# Computational Optimization of a Minibinder Against a Phosphopantetheine-Binding Protein

The target was a phosphopantetheine-binding protein from Actinomycetes, possibly one domain of it. Proteins of this family carry cargo on a flexible phosphopantetheine arm. The binder was an 89-residue helical minibinder.

Target sequence: MAEDTRAVVGQFVRGKMPKVELGDDQDFFELGFVNSLFAMELVMFVENRFGLRVPNDELRRENFRSVSAISDLVDRLSPAREPVPQEATA

Starting binder sequence: SEEDEELIEELRKLLKKLKGDLIEEGDWDVIKVLLKVLRKNPNLFKKLMKKFKKKLAKKLAEAEDEEDYIEIMKEVIIEFLEELIRKLQ

Here is the predicted structure of the unmutated complex.
């Protein structure tokens, strides 16, 4: 069974903020609960859980601001995928 | 080592900015330096991270409002950086 990146990330983040009802698109920097230790936990989680190394130019607020943003980052950093554009197979 | 000395200097610059309110708590320059520490000294970093996460959680349980919460987060990150510097020396 394929693991849903968004679900995995969502469970981790919500487990760290159990008193907050957090939607996948909620910017948790706007909630004021983000600090450097939490941000570092997010980076460590991504690298360990998904077997990735986050490059320095990806260490940006935009990539870690929400469950959705982190999920998108993981997908971009995952091993290469081959999209199948329809025009390539005419 | 020279790499440790450069890392300590980076940590000291971050501390100065945080104490002087030149960067906000949670600034990604802090994360970039912390990741360098983790990658060079993983066991030290993980041990201190665990300790300071517990300290943060205990202090935040006593926070009464948003301003108190923000002050606690800033205080704890400053202490964390100071301890990293002490352990790297």
């Amino acid at each position: 069974m394929a693991e849903d990146t968004r679900a995995v990330v969502g469970q981790f983040v919500r487990g760290k903020m159990p008193k907050v009802e957090l939607g996948d698109d909620q910017d948790f920097f706007e909630l004021g609960f983000v600090n450097s230790l939490f941000a570092m936990e997010l980076v460590m989680f991504v690298e360990n859980r998904f077997g990735l190394r986050v490059p320095n130019d990806e260490l940006r607020r935009e990539n870690f601001r929400s469950v959705s943003a982190i999920s998108d980052l993981v997908d971009r950093l995952s091993p290469a995928r081959e999209p199948v554009p329809q025009e390539a197979t005419a | 080592s020279e790499e440790d000395e450069e890392l300590i200097e980076e940590l000291r610059k971050l501390l100065k900015k945080l104490k002087g309110d030149l960067i906000e708590e949670g600034d990604w320059d802090v994360i970039k330096v912390l990741l360098k520490v983790l990658r060079k000294n993983p066991n030290l970093f993980k041990k201190l991270m665990k300790k300071f996460k517990k300290k943060l959680a205990k202090k935040l349980a006593e926070a009464e409002d948003e301003e108190d919460y923000i002050e606690i987060m800033k205080e704890v990150i400053i202490e964390f950086l100071e301890e990293l510097i002490r352990k790297l020396q």

All structures and binding effects reported here were computed, not measured, and may be wrong.

The target site combined a loop (Gly32 to Asn35), the helix after it (Ser36 to Glu47), and a second patch formed by Asn56, Leu59, Arg60, Arg61 and Phe64. Much of it was nonpolar, notably Leu37, Met40, Val43 and Met44, with acidic Glu41 and Glu47 at hand. In the starting binder, Trp28 on helix 2 covered Phe29, Leu59 and Phe64, Arg39 formed a salt bridge with Glu47, and helices 3 and 4 contacted Leu37 and Met40.

Each candidate was compared with the template, the best design so far, and replaced it only if predicted to bind better.

## 1. Lys46Val/Met49His/Ile77Leu

Computationally, the binder carrying Lys46Val/Met49His/Ile77Leu bound favorably compared with the template, and it became the new template. On helix 3, Met49 had packed against target Leu37, Met40, Glu41 and Met44. His49 gave up Met40 but added a side-chain hydrogen bond to the backbone of Leu37. Position 46 touched Met44 only lightly before and after, and on helix 4 Leu77 kept Ser36 but not Leu37. The polar histidine may have helped by pairing with exposed backbone, though the three mutations were not separated.

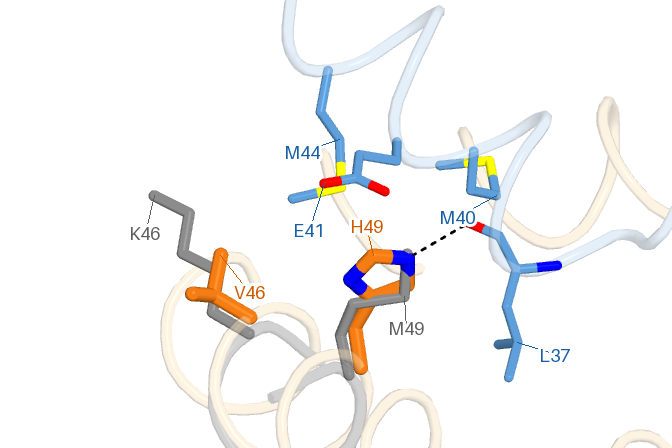
Close-up of Met49His and Lys46Val with target residues Leu37, Met40, Glu41 and Met44; old side chains are gray, new ones orange and target residues blue. In every panel, a dashed line is a polar contact in that particular model; the text follows the consensus of the predictions, so the two can differ.

## 2. Leu34Val/Arg39Tyr/Phe45Leu

Introduced into this binder, Leu34Val/Arg39Tyr/Phe45Leu was predicted to be a large setback for binding. On helix 2, Val34 lost the contact of Leu34 with target Met40, and Tyr39 replaced the salt bridge to Glu47 with a hydrogen bond. On helix 3, Leu45 kept Met40 but lost Met44. Hydrogen bonds from binder Glu25 and Gly26 to Ser36 also disappeared. The smaller side chains at 34 and 45 probably covered the methionines less well.

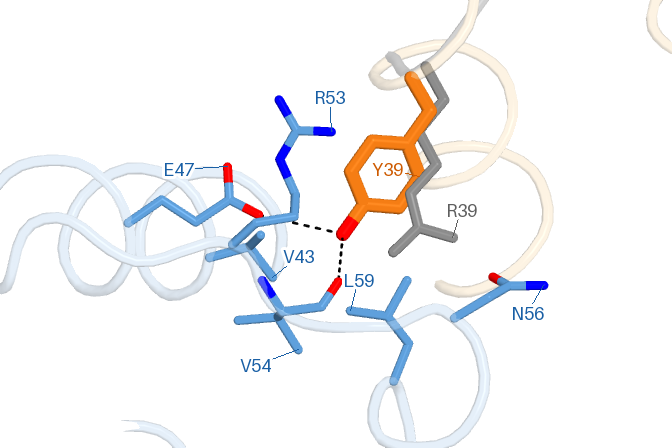
Close-up of Arg39Tyr, with the old binder laid onto the new pose, and target residues Val43, Glu47, Arg53, Val54, Asn56 and Leu59.

## 3. Glu25Ile/Ile31Val/Leu35His

The candidate bearing Glu25Ile/Ile31Val/Leu35His was predicted to outperform the template, which it replaced. In the loop before helix 2, Glu25 had packed on target Asn35 and hydrogen-bonded to Ser36 through its side chain. Ile25 kept the packing and bonded to Ser36 through its own backbone. On helix 2, Val31 retained Ser36 but lost Ala39 and Met40, while His35 exchanged Val43 for packing and a hydrogen bond with Glu47. A polar histidine plausibly suits that acidic neighbor better than leucine.

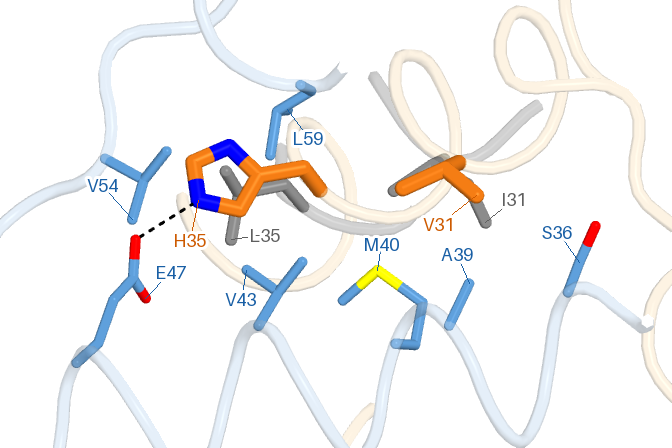
Close-up of Leu35His and Ile31Val with target residues Ser36, Ala39, Met40, Val43, Glu47, Val54 and Leu59.

## 4. Trp28Thr/Lys32Leu/Phe45Ile

Trp28Thr/Lys32Leu/Phe45Ile vs. the template: predicted to be much weaker. Trp28 had spread over target Phe29, Ala39, Leu59, Arg60, Arg61 and Phe64; Thr28 only grazed Leu59 and the two arginines. Leu32 still packed on Asn56 and Leu59 but lost a backbone hydrogen bond to Asn56, and Ile45 lost both Met40 and Met44. Threonine was probably too small to fill the space left by the indole ring.

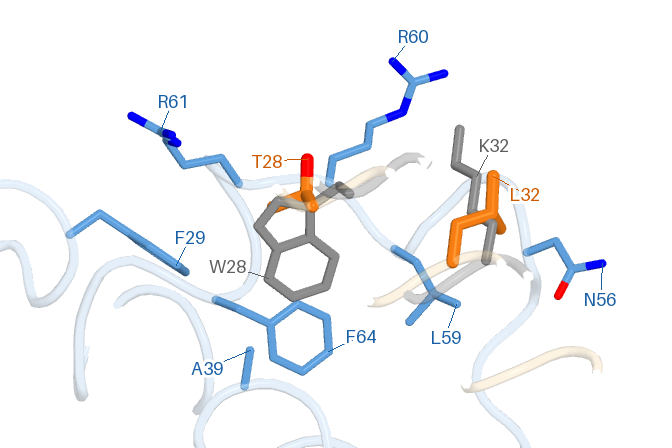
Close-up of Trp28Thr and Lys32Leu with target residues Phe29, Ala39, Asn56, Leu59, Arg60, Arg61 and Phe64.

## 5. His49Asp/Val76Ala/Phe80Gln

Computationally, the binder carrying His49Asp/Val76Ala/Phe80Gln bound far less favorably than the template. On helix 3, Asp49 lost the hydrogen bond to the backbone of target Leu37 and nearly all of the packing that His49 had provided. On helix 4, Gln80 made only slight contact with Leu37, where Phe80 had packed, and Ala76 lost a marginal contact there. Aspartate's negative charge may also have been unwelcome near Glu41.

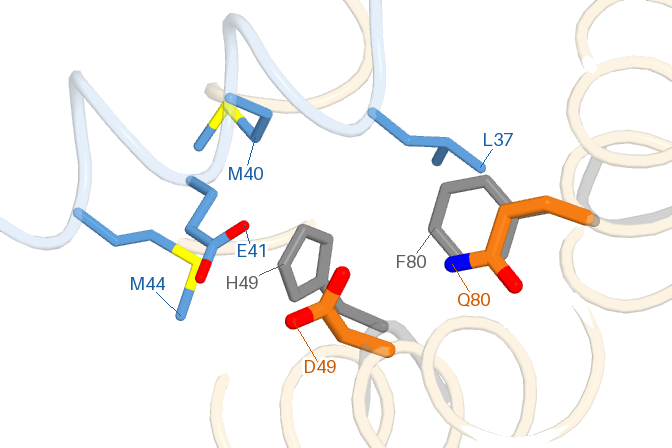
Close-up of His49Asp and Phe80Gln with target residues Leu37, Met40, Glu41 and Met44.

## 6. Ile25Phe/Trp28Ile/Val30Thr

Introduced into this binder, Ile25Phe/Trp28Ile/Val30Thr was predicted to be a setback for binding. Phe25 kept the backbone hydrogen bonds to target Ser36 and added packing on Val34, and Thr30 still packed on Ser36. Ile28, however, retained only Leu59 and Arg60 of the six residues Trp28 had covered. The loss of aromatic surface at 28 is the likeliest reason.

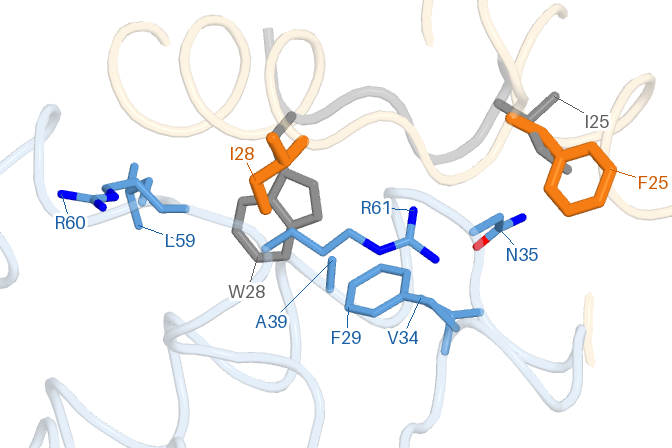
Close-up of Trp28Ile and Ile25Phe with target residues Phe29, Val34, Asn35, Ala39, Leu59, Arg60 and Arg61.

## 7. Gly26Leu/Lys32Asp/Leu38Phe

The candidate bearing Gly26Leu/Lys32Asp/Leu38Phe was predicted to perform like the template. Leu26, in the loop, packed on target Phe29, Val34 and Asn35, which Gly26 had only brushed. Phe38 kept Met40 and added Met44. Against this, Asp32 lost its backbone hydrogen bond to Asn56 and most of its packing, and His49 no longer packed on Leu37. Gains and losses may have roughly cancelled.

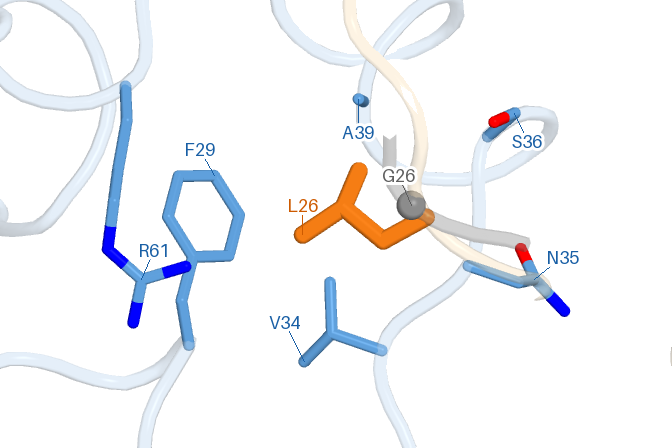
Close-up of Gly26Leu with target residues Phe29, Val34, Asn35, Ser36, Ala39 and Arg61.

## 8. Ile25Phe/Lys32Tyr/Lys36His

Ile25Phe/Lys32Tyr/Lys36His vs. the template: predicted to be weaker. Phe25 still packed on target Asn35 but lost both backbone hydrogen bonds to Ser36. Tyr32 kept Asn56 but lost its backbone hydrogen bond there and its packing on Leu59, and His36 lost a faint contact with Asn56. Met73 gained contacts with Val34 and Asn35, which evidently did not compensate for the missing hydrogen bonds.

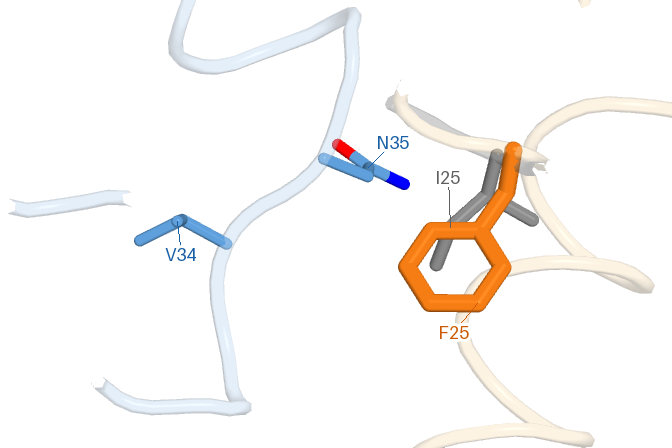
Close-up of Ile25Phe with target residues Val34 and Asn35.

## 9. Leu34Ile/Leu38Ile/Phe52Val

Computationally, the binder carrying Leu34Ile/Leu38Ile/Phe52Val bound far less favorably than the template. The mutated positions do not show why: Ile34 kept target Met40, Ile38 kept it and added Met44, and Val52 touched Leu37 as lightly as Phe52 had. The visible loss was at unmutated His49, which gave up its hydrogen bond to the backbone of Leu37 and its packing on Leu37 and Met44. Small shifts in helix packing are a possible cause.

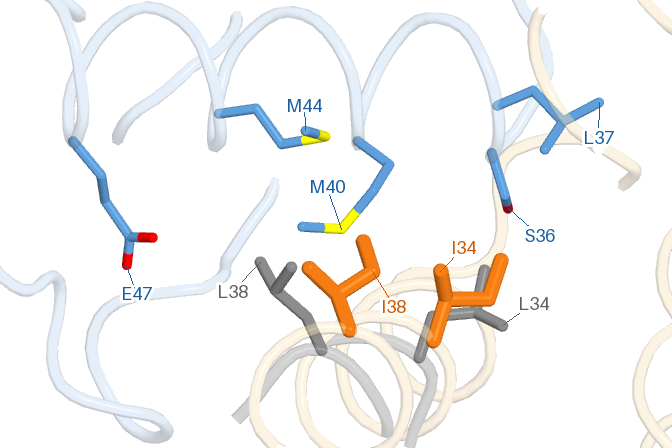
Close-up of Leu38Ile and Leu34Ile with target residues Ser36, Leu37, Met40, Met44 and Glu47.

## 10. Ile25Ser/Lys32Tyr/Phe80Ala

Introduced into this binder, Ile25Ser/Lys32Tyr/Phe80Ala was predicted to be a setback for binding. Ser25 kept the backbone hydrogen bonds to target Ser36 but not the packing on Asn35. Tyr32 lost Leu59 and its backbone hydrogen bond to Asn56, and Ala80 lost Leu37 altogether. The small side chains at 25 and 80 probably left nonpolar contact unmade.

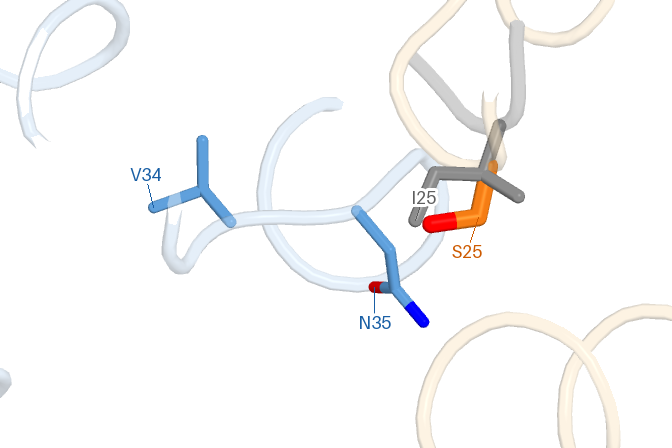
Close-up of Ile25Ser with target residues Val34 and Asn35.

## 11. Ile25Phe/Val30Ala/Leu77Phe

The candidate bearing Ile25Phe/Val30Ala/Leu77Phe was predicted to underperform the template. Phe25 packed on target Val34 but lost Asn35 and both hydrogen bonds to Ser36. Ala30 barely reached Ser36, and Val31 lost it too. Phe77 held Ser36 and added Leu37, so the deficit more likely arose from the weakened grip on Ser36.

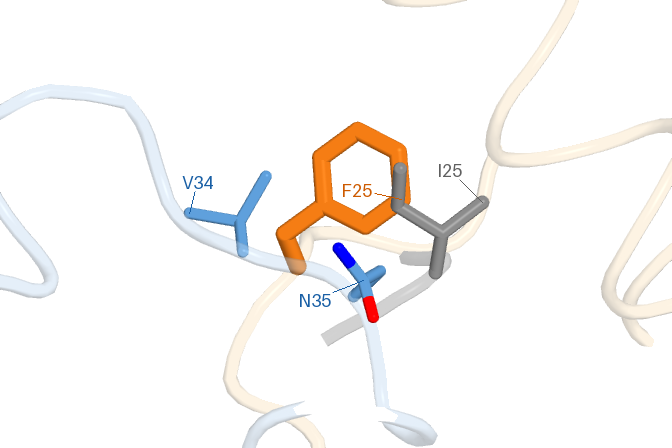
Close-up of Ile25Phe, with the old binder laid onto the new pose, and target residues Val34 and Asn35.

## 12. Ile25Thr/Phe45His/Met73Arg

Ile25Thr/Phe45His/Met73Arg vs. the template: predicted to be much weaker. Thr25 made no lasting contact with the target, and His45 kept Met44 but lost Met40. On helix 4, Arg73 did better than Met73 on contacts alone, packing on Phe33 and Asn35 and hydrogen-bonding to the backbone of Phe33. Histidine's polarity may have suited the methionine surface poorly.

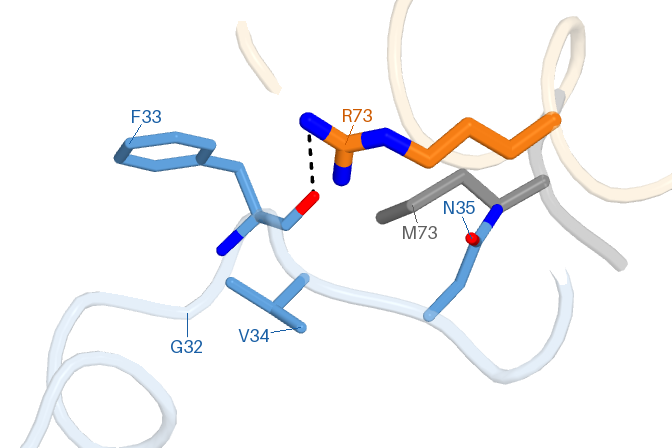
Close-up of Met73Arg with target residues Gly32, Phe33, Val34 and Asn35.

## 13. Ile25Met/Gly26Phe/Lys32Tyr

Computationally, the binder carrying Ile25Met/Gly26Phe/Lys32Tyr bound unfavorably compared with the template. Met25 packed on target Asn35 without the hydrogen bonds to Ser36, and Val31 lost Ser36 as well. Phe26 gained packing on Phe29 and Asn35, while Tyr32 lost Leu59 and its backbone hydrogen bond to Asn56. The added aromatic surface apparently did not repay the lost polar contacts.

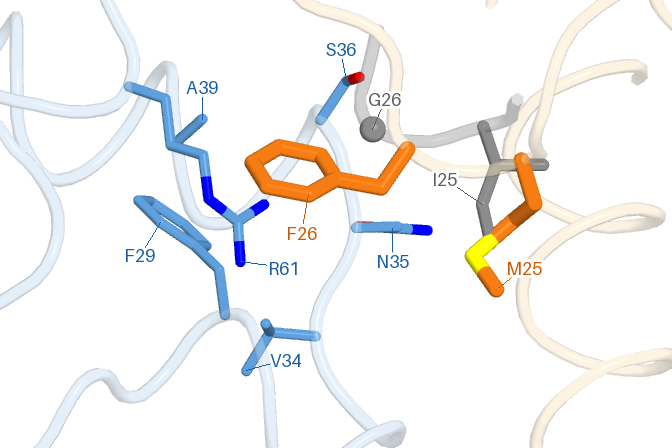
Close-up of Gly26Phe and Ile25Met with target residues Phe29, Val34, Asn35, Ser36, Ala39 and Arg61.

## 14. Val31Lys/Leu34Arg/Leu56Met

Introduced into this binder, Val31Lys/Leu34Arg/Leu56Met was predicted to be a large setback for binding. In the template, Val31 packed on target Ser36, Leu34 on Met40 and Leu56 on Leu37. The model could not place the mutated binder reliably, so its new contacts cannot be read. Putting two positive charges where nonpolar side chains had sat is a plausible cause.

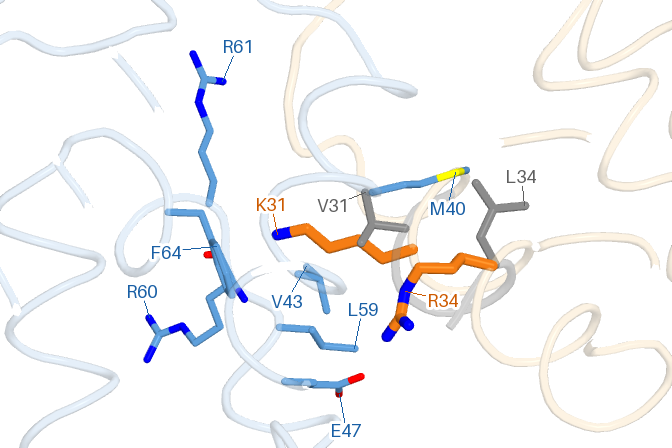
Close-up of Val31Lys and Leu34Arg with target residues Met40, Val43, Glu47, Leu59, Arg60, Arg61 and Phe64.

## 15. Leu34Tyr/Arg39Leu/Lys53Gln

The candidate bearing Leu34Tyr/Arg39Leu/Lys53Gln was predicted to perform like the template. Tyr34 kept target Met40 and added packing and a hydrogen bond with Ser36. Leu39 lost the salt bridge to Glu47 but still packed on Arg53. On helix 3, Gln53 replaced a salt bridge to Glu41 with a hydrogen bond and packed on Leu37. The new contacts may have offset the two lost charge pairs.

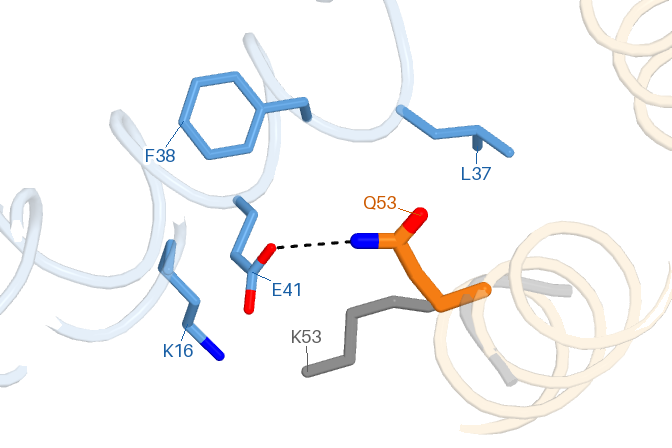
Close-up of Lys53Gln with target residues Lys16, Leu37, Phe38 and Glu41.

## 16. Leu34Arg/Met73Phe/Phe80Leu

Leu34Arg/Met73Phe/Phe80Leu vs. the template: predicted to be weaker. Arg34 still packed on target Met40, and Phe73 kept Asn35 and added Leu37. Leu80, however, lost the contact of Phe80 with Leu37, and His49 exchanged its Leu37 contacts for a hydrogen bond to Glu41. Leucine was perhaps too small to replace the phenylalanine ring.

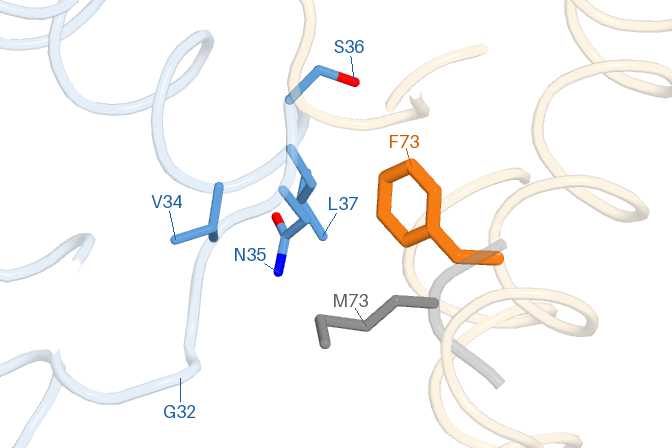
Close-up of Met73Phe with target residues Gly32, Val34, Asn35, Ser36 and Leu37.

## 17. Asp27Glu/Val46Ala/Met73Gln

Computationally, the binder carrying Asp27Glu/Val46Ala/Met73Gln bound unfavorably compared with the template. Glu27 gained packing on target Asn35, Gln73 kept its own, and Ala46 touched Met44 as faintly as Val46 had. The clear loss was at Ile25, whose backbone hydrogen bonds to Ser36 vanished. The longer side chain at 27 may have shifted the loop.

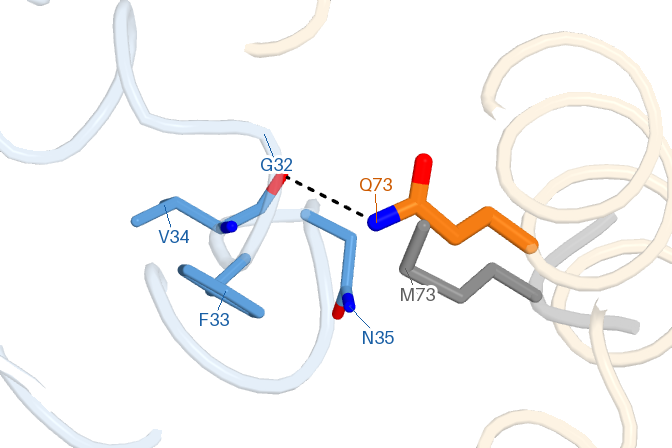
Close-up of Met73Gln with target residues Gly32, Phe33, Val34 and Asn35.

## Final design

The best design overall was the template set by candidate 3, combining Lys46Val, Met49His, Ile77Leu, Glu25Ile, Ile31Val and Leu35His. It was predicted to bind better than the starting binder.

Final binder sequence: SEEDEELIEELRKLLKKLKGDLIEIGDWDVVKVLHKVLRKNPNLFVKLHKKFKKKLAKKLAEAEDEEDYIEIMKEVLIEFLEELIRKLQ

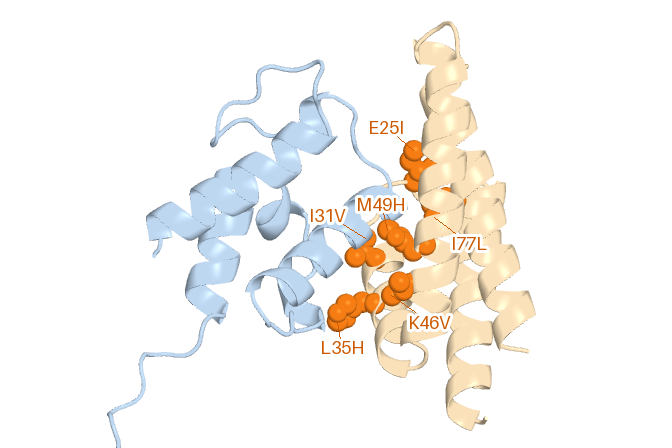
The whole final complex, with the target pale blue, the binder pale orange and the side chains that differ from the start shown as orange spheres.

## What this target wants from a binder

The predictions favor a broad aromatic side chain at binder position 28, over target Phe29, Leu59 and Phe64: threonine and isoleucine both lost much of that surface. They also favor phenylalanine at 45, facing Met40 and Met44, and at 80, facing Leu37. Every replacement tried at these positions came in a weaker candidate, though always alongside other mutations.

At position 25, the predictions favor isoleucine, which packed on Asn35 while the backbone bonded to Ser36. Phenylalanine, serine, threonine and methionine all appeared in weaker candidates, although phenylalanine and serine could keep those hydrogen bonds. Histidine arrived at 35, beside Glu47, and at 49, beside the Leu37 backbone, in candidates predicted to improve binding. Aspartate at 49 is best avoided.

Position 34 should keep its contact with Met40. Leucine served, and tyrosine was tolerated in one combination, but contact alone was no guarantee, since isoleucine and arginine kept it in weaker candidates. The salt bridges from Arg39 and Lys53 looked useful but replaceable, as their joint loss was tolerated alongside Tyr34. Position 32 remains unclear: leucine and tyrosine appeared in weaker candidates, yet aspartate in an equivalent one.

Overall, the predictions favor large nonpolar side chains over the methionine and leucine surface, polar groups only where Ser36, Glu47 or exposed backbone can pair with them, and caution with mutations that disturb the loop at Ser36.